# Exploring an antibody interface with a rhodanese-like protein

A methionine lying between two loop cysteines marks this site on an archaeal rhodanese-like domain-containing protein. The binder was an antibody Fv.

Target sequence: MTSFPIITAEELRGRLYSRQNILILDTNEKEYYDNGHIPGAKHLPYQGMVMELRKMNIPKNMEVITYCKNSMCTACHIAAEKLKILGYTNIKILVEGTDGWAKAGFRLEK

Starting Fv: VH: EVQLQQSGAELVKPGASVKLSCTASGFDITDYAIHWVKQRPEKGLEWIGRINAKFGSTKYDPKFQDKATITADTSSNTAYLQLSSLTSEDTAVYYCAGSADYLLYYWGQGTTLTVSS VL: DIQMTQSPASLSASVGETVTITCRASGNDDFAFAWYQQKQGKSPQLLVYNIPISADGVPSRFSGSGSGTQYSLKINSLQPEDFGSYYCQHEFDSRYTFGGGTKLEIK

Modelled complex:
């Protein structure tokens, strides 16, 4: 499977409400992102991600969480690998994605 | 259990059109993109295109843009591939496949299309 | 358009041997890659994706490797059920391209 720590929807929601300094990356296709994403998530699919991350000037030790649609999709794992190659040290994956977030009853933003 | 069941073999004449079907069970086609792949006898796989039924969006390989039309009927959980102006080059097995992302995780059994001049 | 070059086109090997199949894509290194197996008369099946992740139920003797635009599928200790055709595939901007395939035959 992956070598990255997993974060649950409940844990991620807790980080949002405590206003922790985290980066949440929605790695879905644009249509999915526009239809609903986790509050505060930035749309950053793995295609072209390296160039976009360089522009953002994000500290390498910042907590970064990647997600996609559900446990059957792999885009968030690809994104996590690219982050690791770029030197990011605190990467987690929300494997249940937007589907799991919504199933837990949590709001998606548009 | 996820399954993609394709329609049966077709024997058609050049110049005709044909519509192949791919019915999903075990998942809703609005949750996964449905792809179509062509394989001519003793040849490799060629991606035709896909439909995202949730958004009604399609994308095609340029080679098939004027040959193929992919549609979906969400009420019957079925995707369709229509091929027009058939020639002998269209003789092939056609597969449907589904995945939530770039992977073709679930494959139908294939439909053999024979275009006999 | 992105082109895939898969090599070799055919390969003869004996049970127990280790073989490697290679795929190269034109373009940049933002591709997602997958490997598929197709046995005679059957539909393709996903083997390896997101190098080096294997699909559920795929034996550990199958492994993927590579980076950028070049990727390999390695099959350690070939078994009789491994003979068939193998295809690499990439995705860019929701477009998919397959390699030309490798037919793996028993020697």
């Amino acid at each position: 499977m992956t070598s990255f720590p997993i974060i649950t929807a409940e844990e991620l929601r807790g980080r949002l409400y405590s206003r922790q300094n985290i980066l949440i990356l929605d790695t879905n296709e644009k249509e999915y992102y526009d239809n609903g994403h986790i509050p505060g998530a930035k749309h950053l699919p793995y295609q072209g991600m390296v160039m976009e991350l360089r522009k953002m000037n994000i500290p390498k030790n910042m907590e970064v969480i990647t997600y996609c649609k559900n446990s059957m999709c792999t885009a968030c794992h690809i994104a996590a690998e690219k982050l690791k190659i770029l030197g990011y040290t605190n990467i987690k994956i929300l494997v249940e994605g937007t589907d799991g977030w919504a199933k837990a009853g949590f709001r998606l933003e548009k | 259990e996820v399954q993609l069941q394709q329609s049966g073999a077709e024997l058609v004449k050049p110049g005709a059109s044909v519509k192949l079907s791919c019915t999903a069970s075990g998942f809703d086609i609005t949750d996964y993109a449905i792809h179509w792949v062509k394989q001519r006898p003793e040849k490799g796989l060629e991606w035709i295109g896909r439909i995202n039924a949730k958004f009604g969006s399609t994308k095609y390989d340029p080679k098939f843009q004027d040959k193929a039309t992919i549609t979906a009927d969400t009420s019957s959980n079925t995707a369709y591939l229509q091929l027009s102006s058939l020639t002998s080059e269209d003789t092939a097995v056609y597969y449907c496949a589904g995945s939530a992302d770039y992977l073709l995780y679930y494959w139908g059994q294939g439909t053999t299309l024979t275009v006999s001049s | 358009d992105i082109q895939m070059t898969q090599s070799p086109a055919s390969l003869s090997a004996s049970v127990g041997e280790t073989v490697t199949i290679t795929c190269r894509a034109s373009g940049n290194d933002d591709f997602a890659f997958a490997w598929y197996q197709q046995k005679q008369g059957k539909s393709p099946q996903l083997l390896v994706y997101n190098i080096p992740i294997s699909a559920d139920g795929v034996p550990s003797r199958f492994s993927g490797s590579g980076s950028g635009t070049q990727y390999s599928l390695k099959i350690n200790s070939l078994q009789p059920e491994d003979f068939g055709s193998y295809y690499c595939q990439h995705e860019f901007d929701s477009r998919y391209t397959f390699g030309g395939g490798t037919k793996l035959e028993i020697k």

Structures and outcomes alike were computed, and none was tested experimentally. Numbering runs sequentially along each chain, without an antibody scheme. H: and L: mark the heavy and light chains, and unprefixed residues are the target's.

Initially, CDR-H2 met E29, E31, Y32 and N35, while CDR-H3 lay against M72, C73 and T74 and reached Y46 and I78. The light chain's partners included Y46–G48 and K82. Each step mutated the working design, the best so far.

## Step 1

H:D31->W + L:D30->Q changed a CDR-H1 aspartate grazing Y32 and K69, and a CDR-L1 aspartate that touched Q47, hydrogen-bonded to G48's backbone and salt-bridged K82. The variant scored far below the working design. Its placement was uncertain; losing the charge facing K82 or adding tryptophan's bulk could have been responsible.

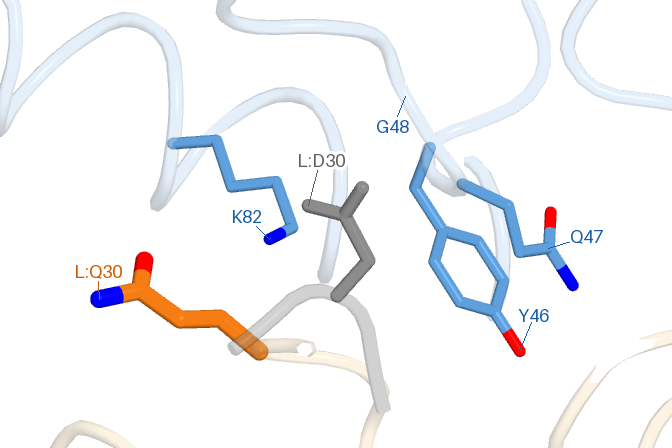
L:D30->Q near Q47, G48 and K82, overlaid on the earlier pose, with the old side chain gray, the new orange and target residues blue. These views use one predicted model apiece and draw its polar contacts as dashes; only those that persist from model to model count as bonds in the text.

## Step 2

In CDR-L2, L:P52->K + L:I53->K replaced a proline without steady contacts and an isoleucine brushing M1. The pair scored about level and was dropped. L:K52 reached M1 and L:K53 found no partner, suggesting a tolerant periphery.

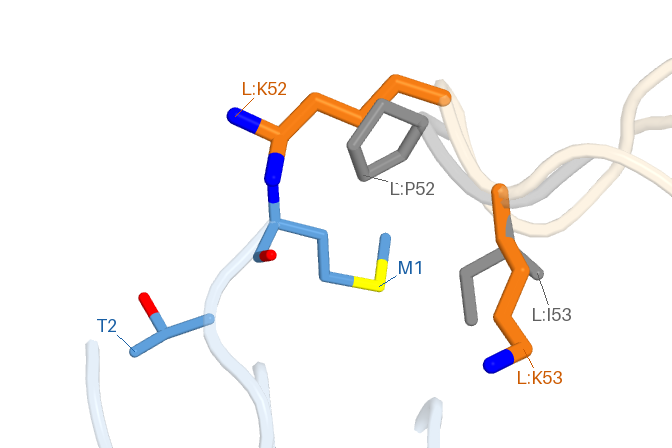
L:P52->K and L:I53->K near M1 and T2.

## Step 3

L:D30->S + L:S94->V altered K82's salt-bridge partner and a CDR-L3 serine hydrogen-bonded to E29. Binding was predicted to suffer. No reliable pose emerged, but serine lacks the charge and valine the hydroxyl those interactions used.

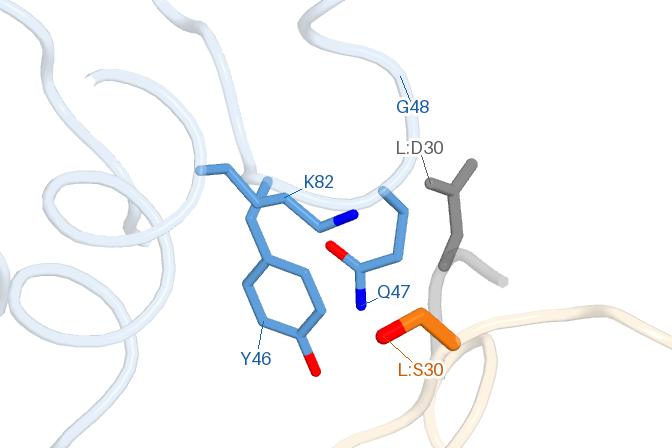
L:D30->S near Q47, G48 and K82.

## Step 4

H:Y32->T + H:D101->E changed a CDR-H1 tyrosine skimming N70 and M72, and a CDR-H3 aspartate that touched C73 and hydrogen-bonded to T74's backbone and side chain. This scored far below the working design. The pose was unresolved, though glutamate may have overshot a closely fitted polar site.

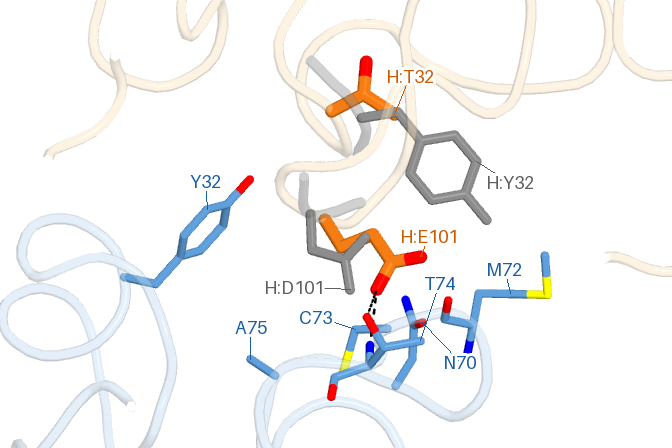
H:Y32->T and H:D101->E near N70 and M72–A75.

## Step 5

H:Y106->V + L:D30->E shrank a CDR-H3 residue barely reaching M72 and lengthened the acid facing K82. Predicted binding hardly moved, so neither was kept. H:V106 had no steady contact. L:E30 lost the G48 bond but retained Q47 and the salt bridge, hinting that charge mattered more than length.

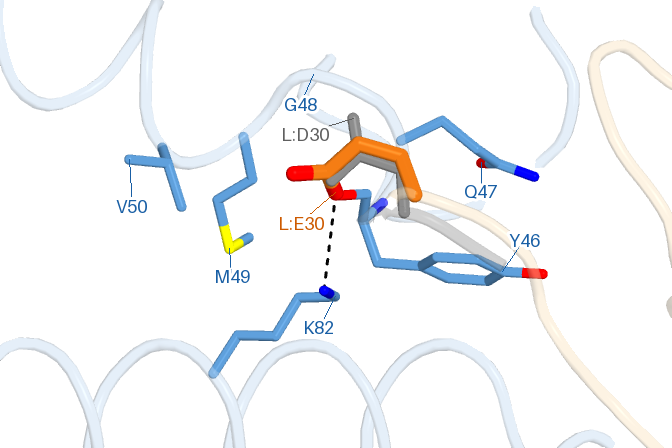
L:D30->E near Q47, G48 and K82.

## Step 6

H:Y32->S + H:F55->I removed the ring near N70 and M72 and a CDR-H2 ring resting on E31, Y32 and N35. The mutations were predicted to impair binding. Without a dependable pose the cause stayed open, although branched isoleucine might cover that helical patch less well than flat phenylalanine.

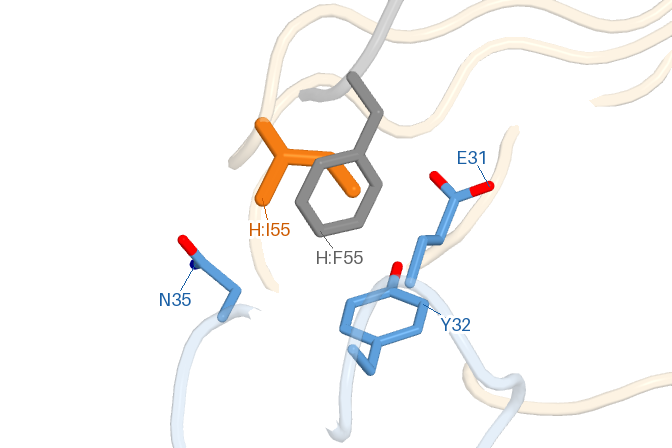
H:F55->I beside E31, Y32 and N35.

## Step 7

H:D31->T + L:N50->Y replaced the aspartate grazing Y32 and K69 and a CDR-L2 asparagine against I78. The variant scored on a par with the working design, which stayed. H:T31 touched K69 and bonded to Y32 through its own backbone, while L:Y50 spanned I78 and K82. Extra contacts brought no evident gain.

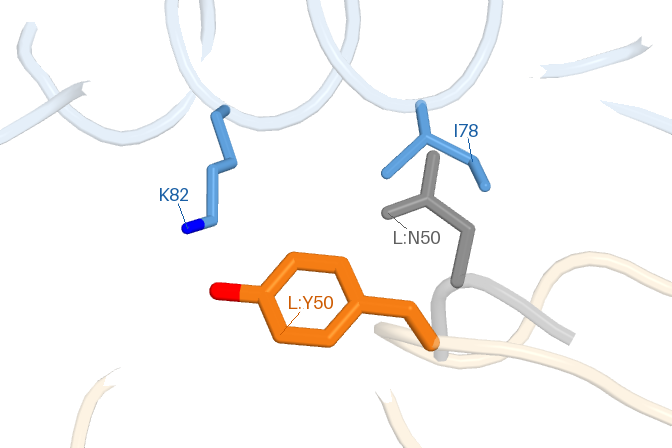
L:N50->Y near I78 and K82, with the old binder overlaid on the new pose.

## Step 8

H:F55->E + H:Y105->F changed the ring on E31, Y32 and N35 and a CDR-H3 tyrosine against M72. Predicted binding was severely impaired, and the model could not place the antibody confidently. Trading a ring for an acid beside E31 was plausibly repulsive, though the lost hydroxyl could also have mattered.

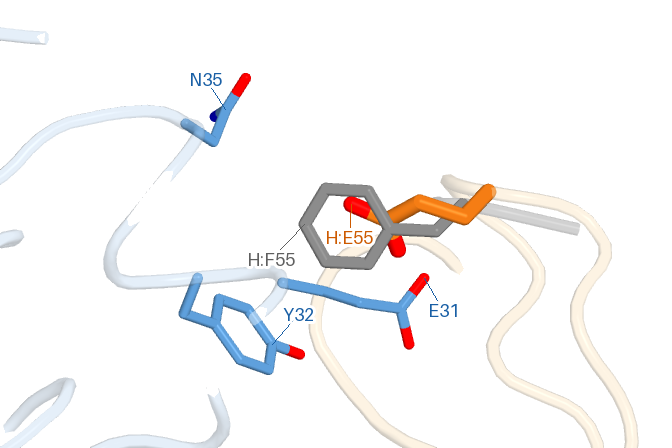
H:F55->E near E31, Y32 and N35, overlaid on the earlier pose.

## Step 9

H:D101->E + L:D30->N lengthened the aspartate bonded to T74 and neutralized the one paired with K82. The result scored far below the working design. No trustworthy pose was found, and either polar anchor might have been disrupted.

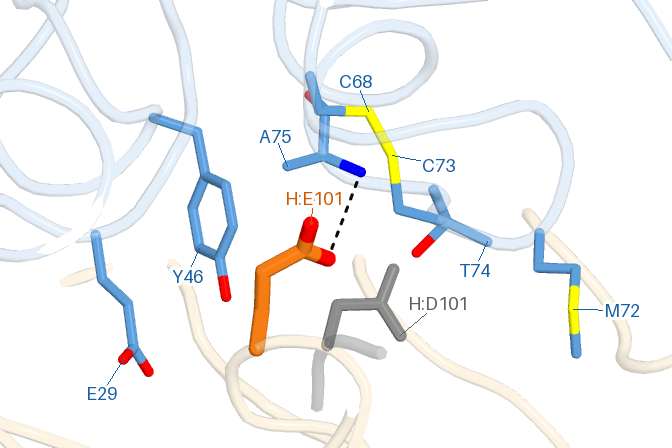
H:D101->E near M72, C73, T74 and A75.

## Step 10

H:A33->Y + H:Y102->T enlarged a CDR-H1 alanine lacking steady contacts and shrank a CDR-H3 tyrosine lying on Y46 and I78. This scored above the working design and replaced it. H:Y33 hydrogen-bonded to E29 and nestled against E29 and Y32, while H:T102 only brushed Y46 and T74. The new ring probably filled unused space, although relieving bulk at H:102 may also have helped.

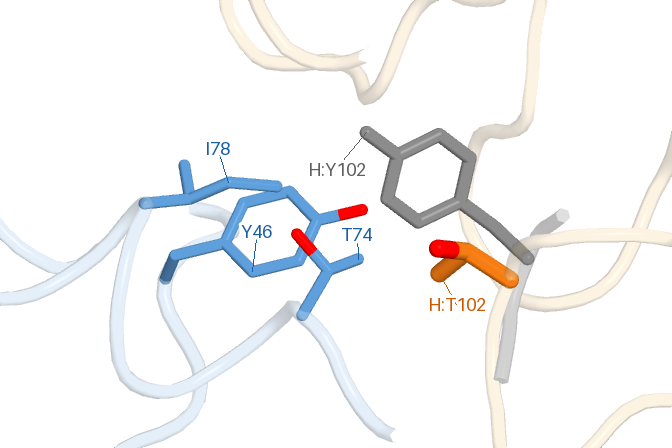
H:Y102->T near Y46, T74 and I78.

## Step 11

H:T102->M + L:F92->I changed the threonine brushing Y46 and T74 and a CDR-L3 phenylalanine with no steady partner. The pair was predicted to impair binding. H:M102 reached I78, L:I92 made no lasting contact, and H:D31 lost a backbone hydrogen bond with K69. Reaching I78 was apparently insufficient compensation.

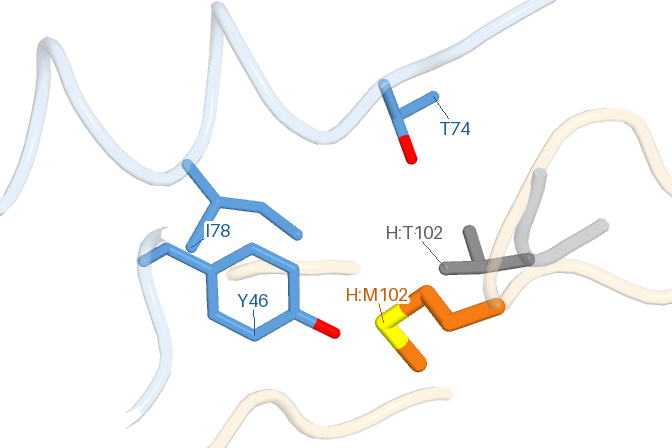
H:T102->M near Y46, T74 and I78.

## Step 12

L:P52->K + L:F92->E put charges at positions without steady target contacts. The variant scored below the working design. Neither new residue engaged the target, and H:D31 gained a salt bridge with K69, so the contacts did not explain the decline.

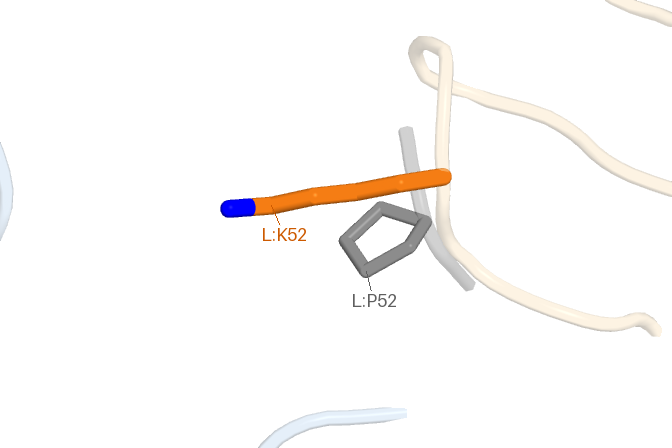
L:P52->K, with the old binder overlaid on the new pose and no target residue close enough to draw.

## Step 13

H:A100->F + L:D29->R replaced a CDR-H3 alanine against M72 and C73 and a CDR-L1 aspartate then lacking a partner. Predicted binding was essentially unchanged, and both were discarded. H:F100 touched N70 and M72, L:R29 remained unengaged, H:T102 bonded to T74 and H:Y106 left M72. Gains and losses perhaps cancelled.

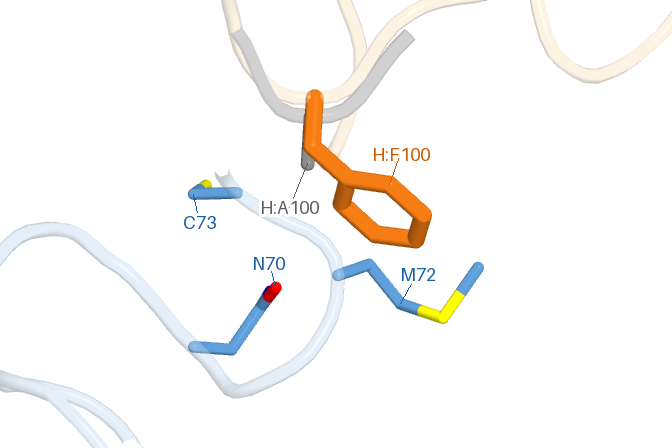
H:A100->F near N70, M72 and C73.

## Step 14

Within CDR-H3, H:T102->V + H:L103->Q changed the threonine brushing Y46 and T74 and a leucine against T74. They were predicted to improve binding and were carried forward. Both new residues touched T74, and later models showed H:Q103 hydrogen-bonding to it. A compact hydrophobe beside an amide may suit threonine's methyl and hydroxyl groups.

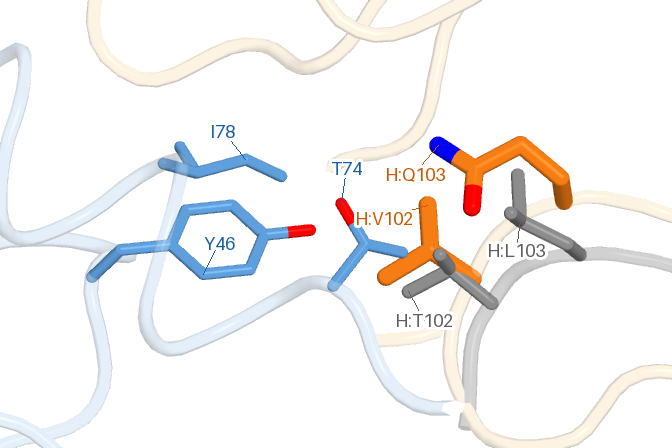
H:T102->V and H:L103->Q near Y46, T74 and I78.

## Step 15

H:A100->G + L:D93->N removed the methyl against M72 and C73 and neutralized a CDR-L3 aspartate grazing Q47. This scored below the working design. H:G100 kept alanine's backbone bond to K69 but lost the packing, while L:N93 still grazed Q47. Missing nonpolar contact or a looser loop seemed the likelier cause.

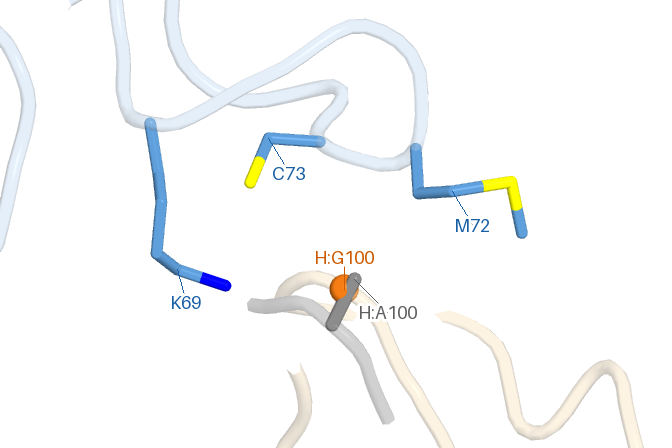
H:A100->G near K69, M72 and C73.

## Step 16

H:V102->Y + L-to-F substitution H:L104->F placed rings in CDR-H3, where valine had met T74 and leucine had no steady contact. Predicted binding declined. H:Y102 only skimmed T74 and I78, and H:F104 found no partner. Valine may have fitted T74 more closely, though the mutations were not separated.

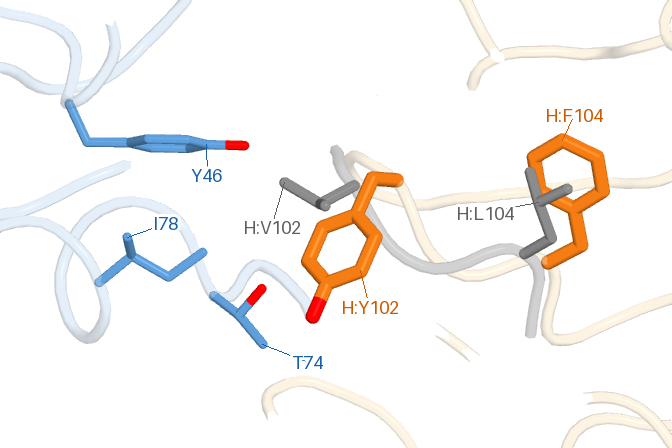
H:V102->Y and H:L104->F near Y46, T74 and I78.

## Step 17

H:Y32->Q + L:I53->K replaced a tyrosine just reaching M72 and an isoleucine by then clear of the target. The variant scored above the working design and succeeded it. Neither new residue made steady contact, and L:N50 lost a hydrogen bond to T74, leaving the gain unexplained.

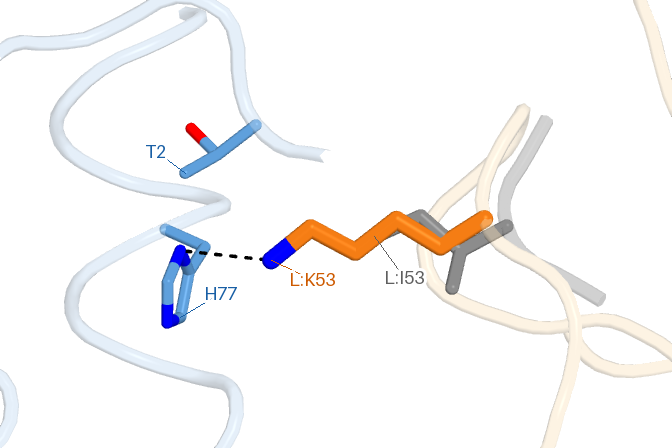
L:I53->K near T2 and H77.

## Step 18

H:D101->E + L:D30->E lengthened two acids: one touched C73 and T74 and bonded to the T74 and A75 backbone, while the other met Q47, G48 and K82. The pair scored far below the working design. L:E30 kept its G48 and K82 bonds, but H:E101 lost its backbone bonds, and H:V102 and H:Q103 lost their T74 interactions. Since L:D30->E was tolerated in step 5, H:D101->E was the stronger suspect.

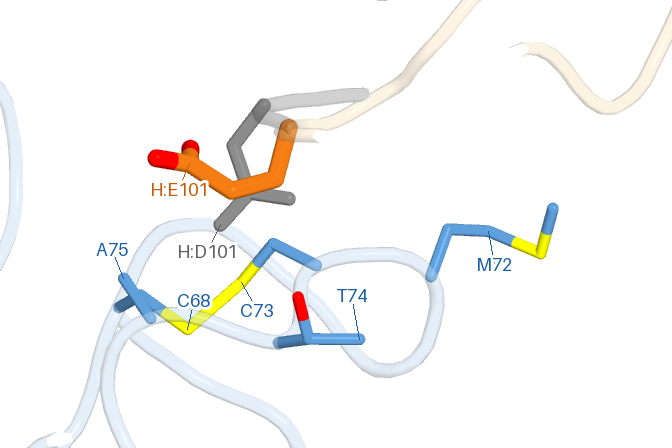
H:D101->E near C73, T74 and A75.

## The best design

The step 17 design was best overall, scoring far above the start with a confidently predicted interface. It carried H:Y32->Q + H:A33->Y + H:Y102->V + H:L103->Q + L:I53->K.

Final Fv: VH: EVQLQQSGAELVKPGASVKLSCTASGFDITDQYIHWVKQRPEKGLEWIGRINAKFGSTKYDPKFQDKATITADTSSNTAYLQLSSLTSEDTAVYYCAGSADVQLYYWGQGTTLTVSS VL: DIQMTQSPASLSASVGETVTITCRASGNDDFAFAWYQQKQGKSPQLLVYNIPKSADGVPSRFSGSGSGTQYSLKINSLQPEDFGSYYCQHEFDSRYTFGGGTKLEIK

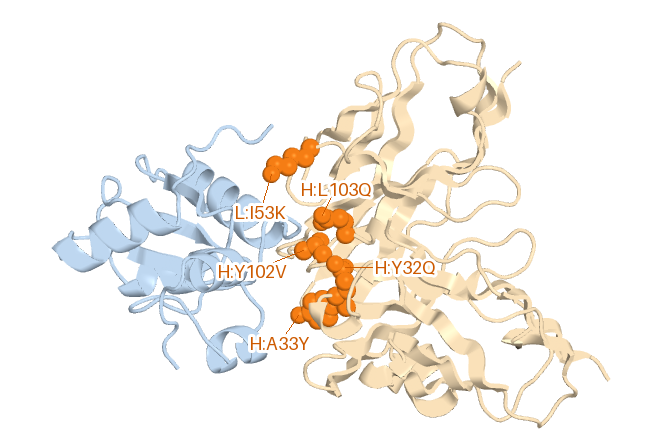
The final complex, with the target pale blue, the binder pale orange and mutated side chains as orange spheres.

## What the predictions favor

Because mutations came in pairs, individual preferences remain inferences. Around C73–A75, the predictions favor a short acid at H:101 accepting backbone hydrogen bonds, with compact H:V102 and polar H:Q103 against T74. H:100 appears to need a nonpolar side chain for M72, while K82 favors an acid at L:30.

On the E29–N35 face, they favor aromatics at H:33 and H:55, supported by H:R50's salt bridge and L:S94's hydrogen bond to E29. L:E91, never varied, supplied hydrogen bonds to Y46 and Q47.

The results argue against glutamate at H:101, neutral residues at L:30, glycine at H:100 and bulk at H:102. Replacing H:F55 or L:F92 also accompanied a predicted loss each time it was tried.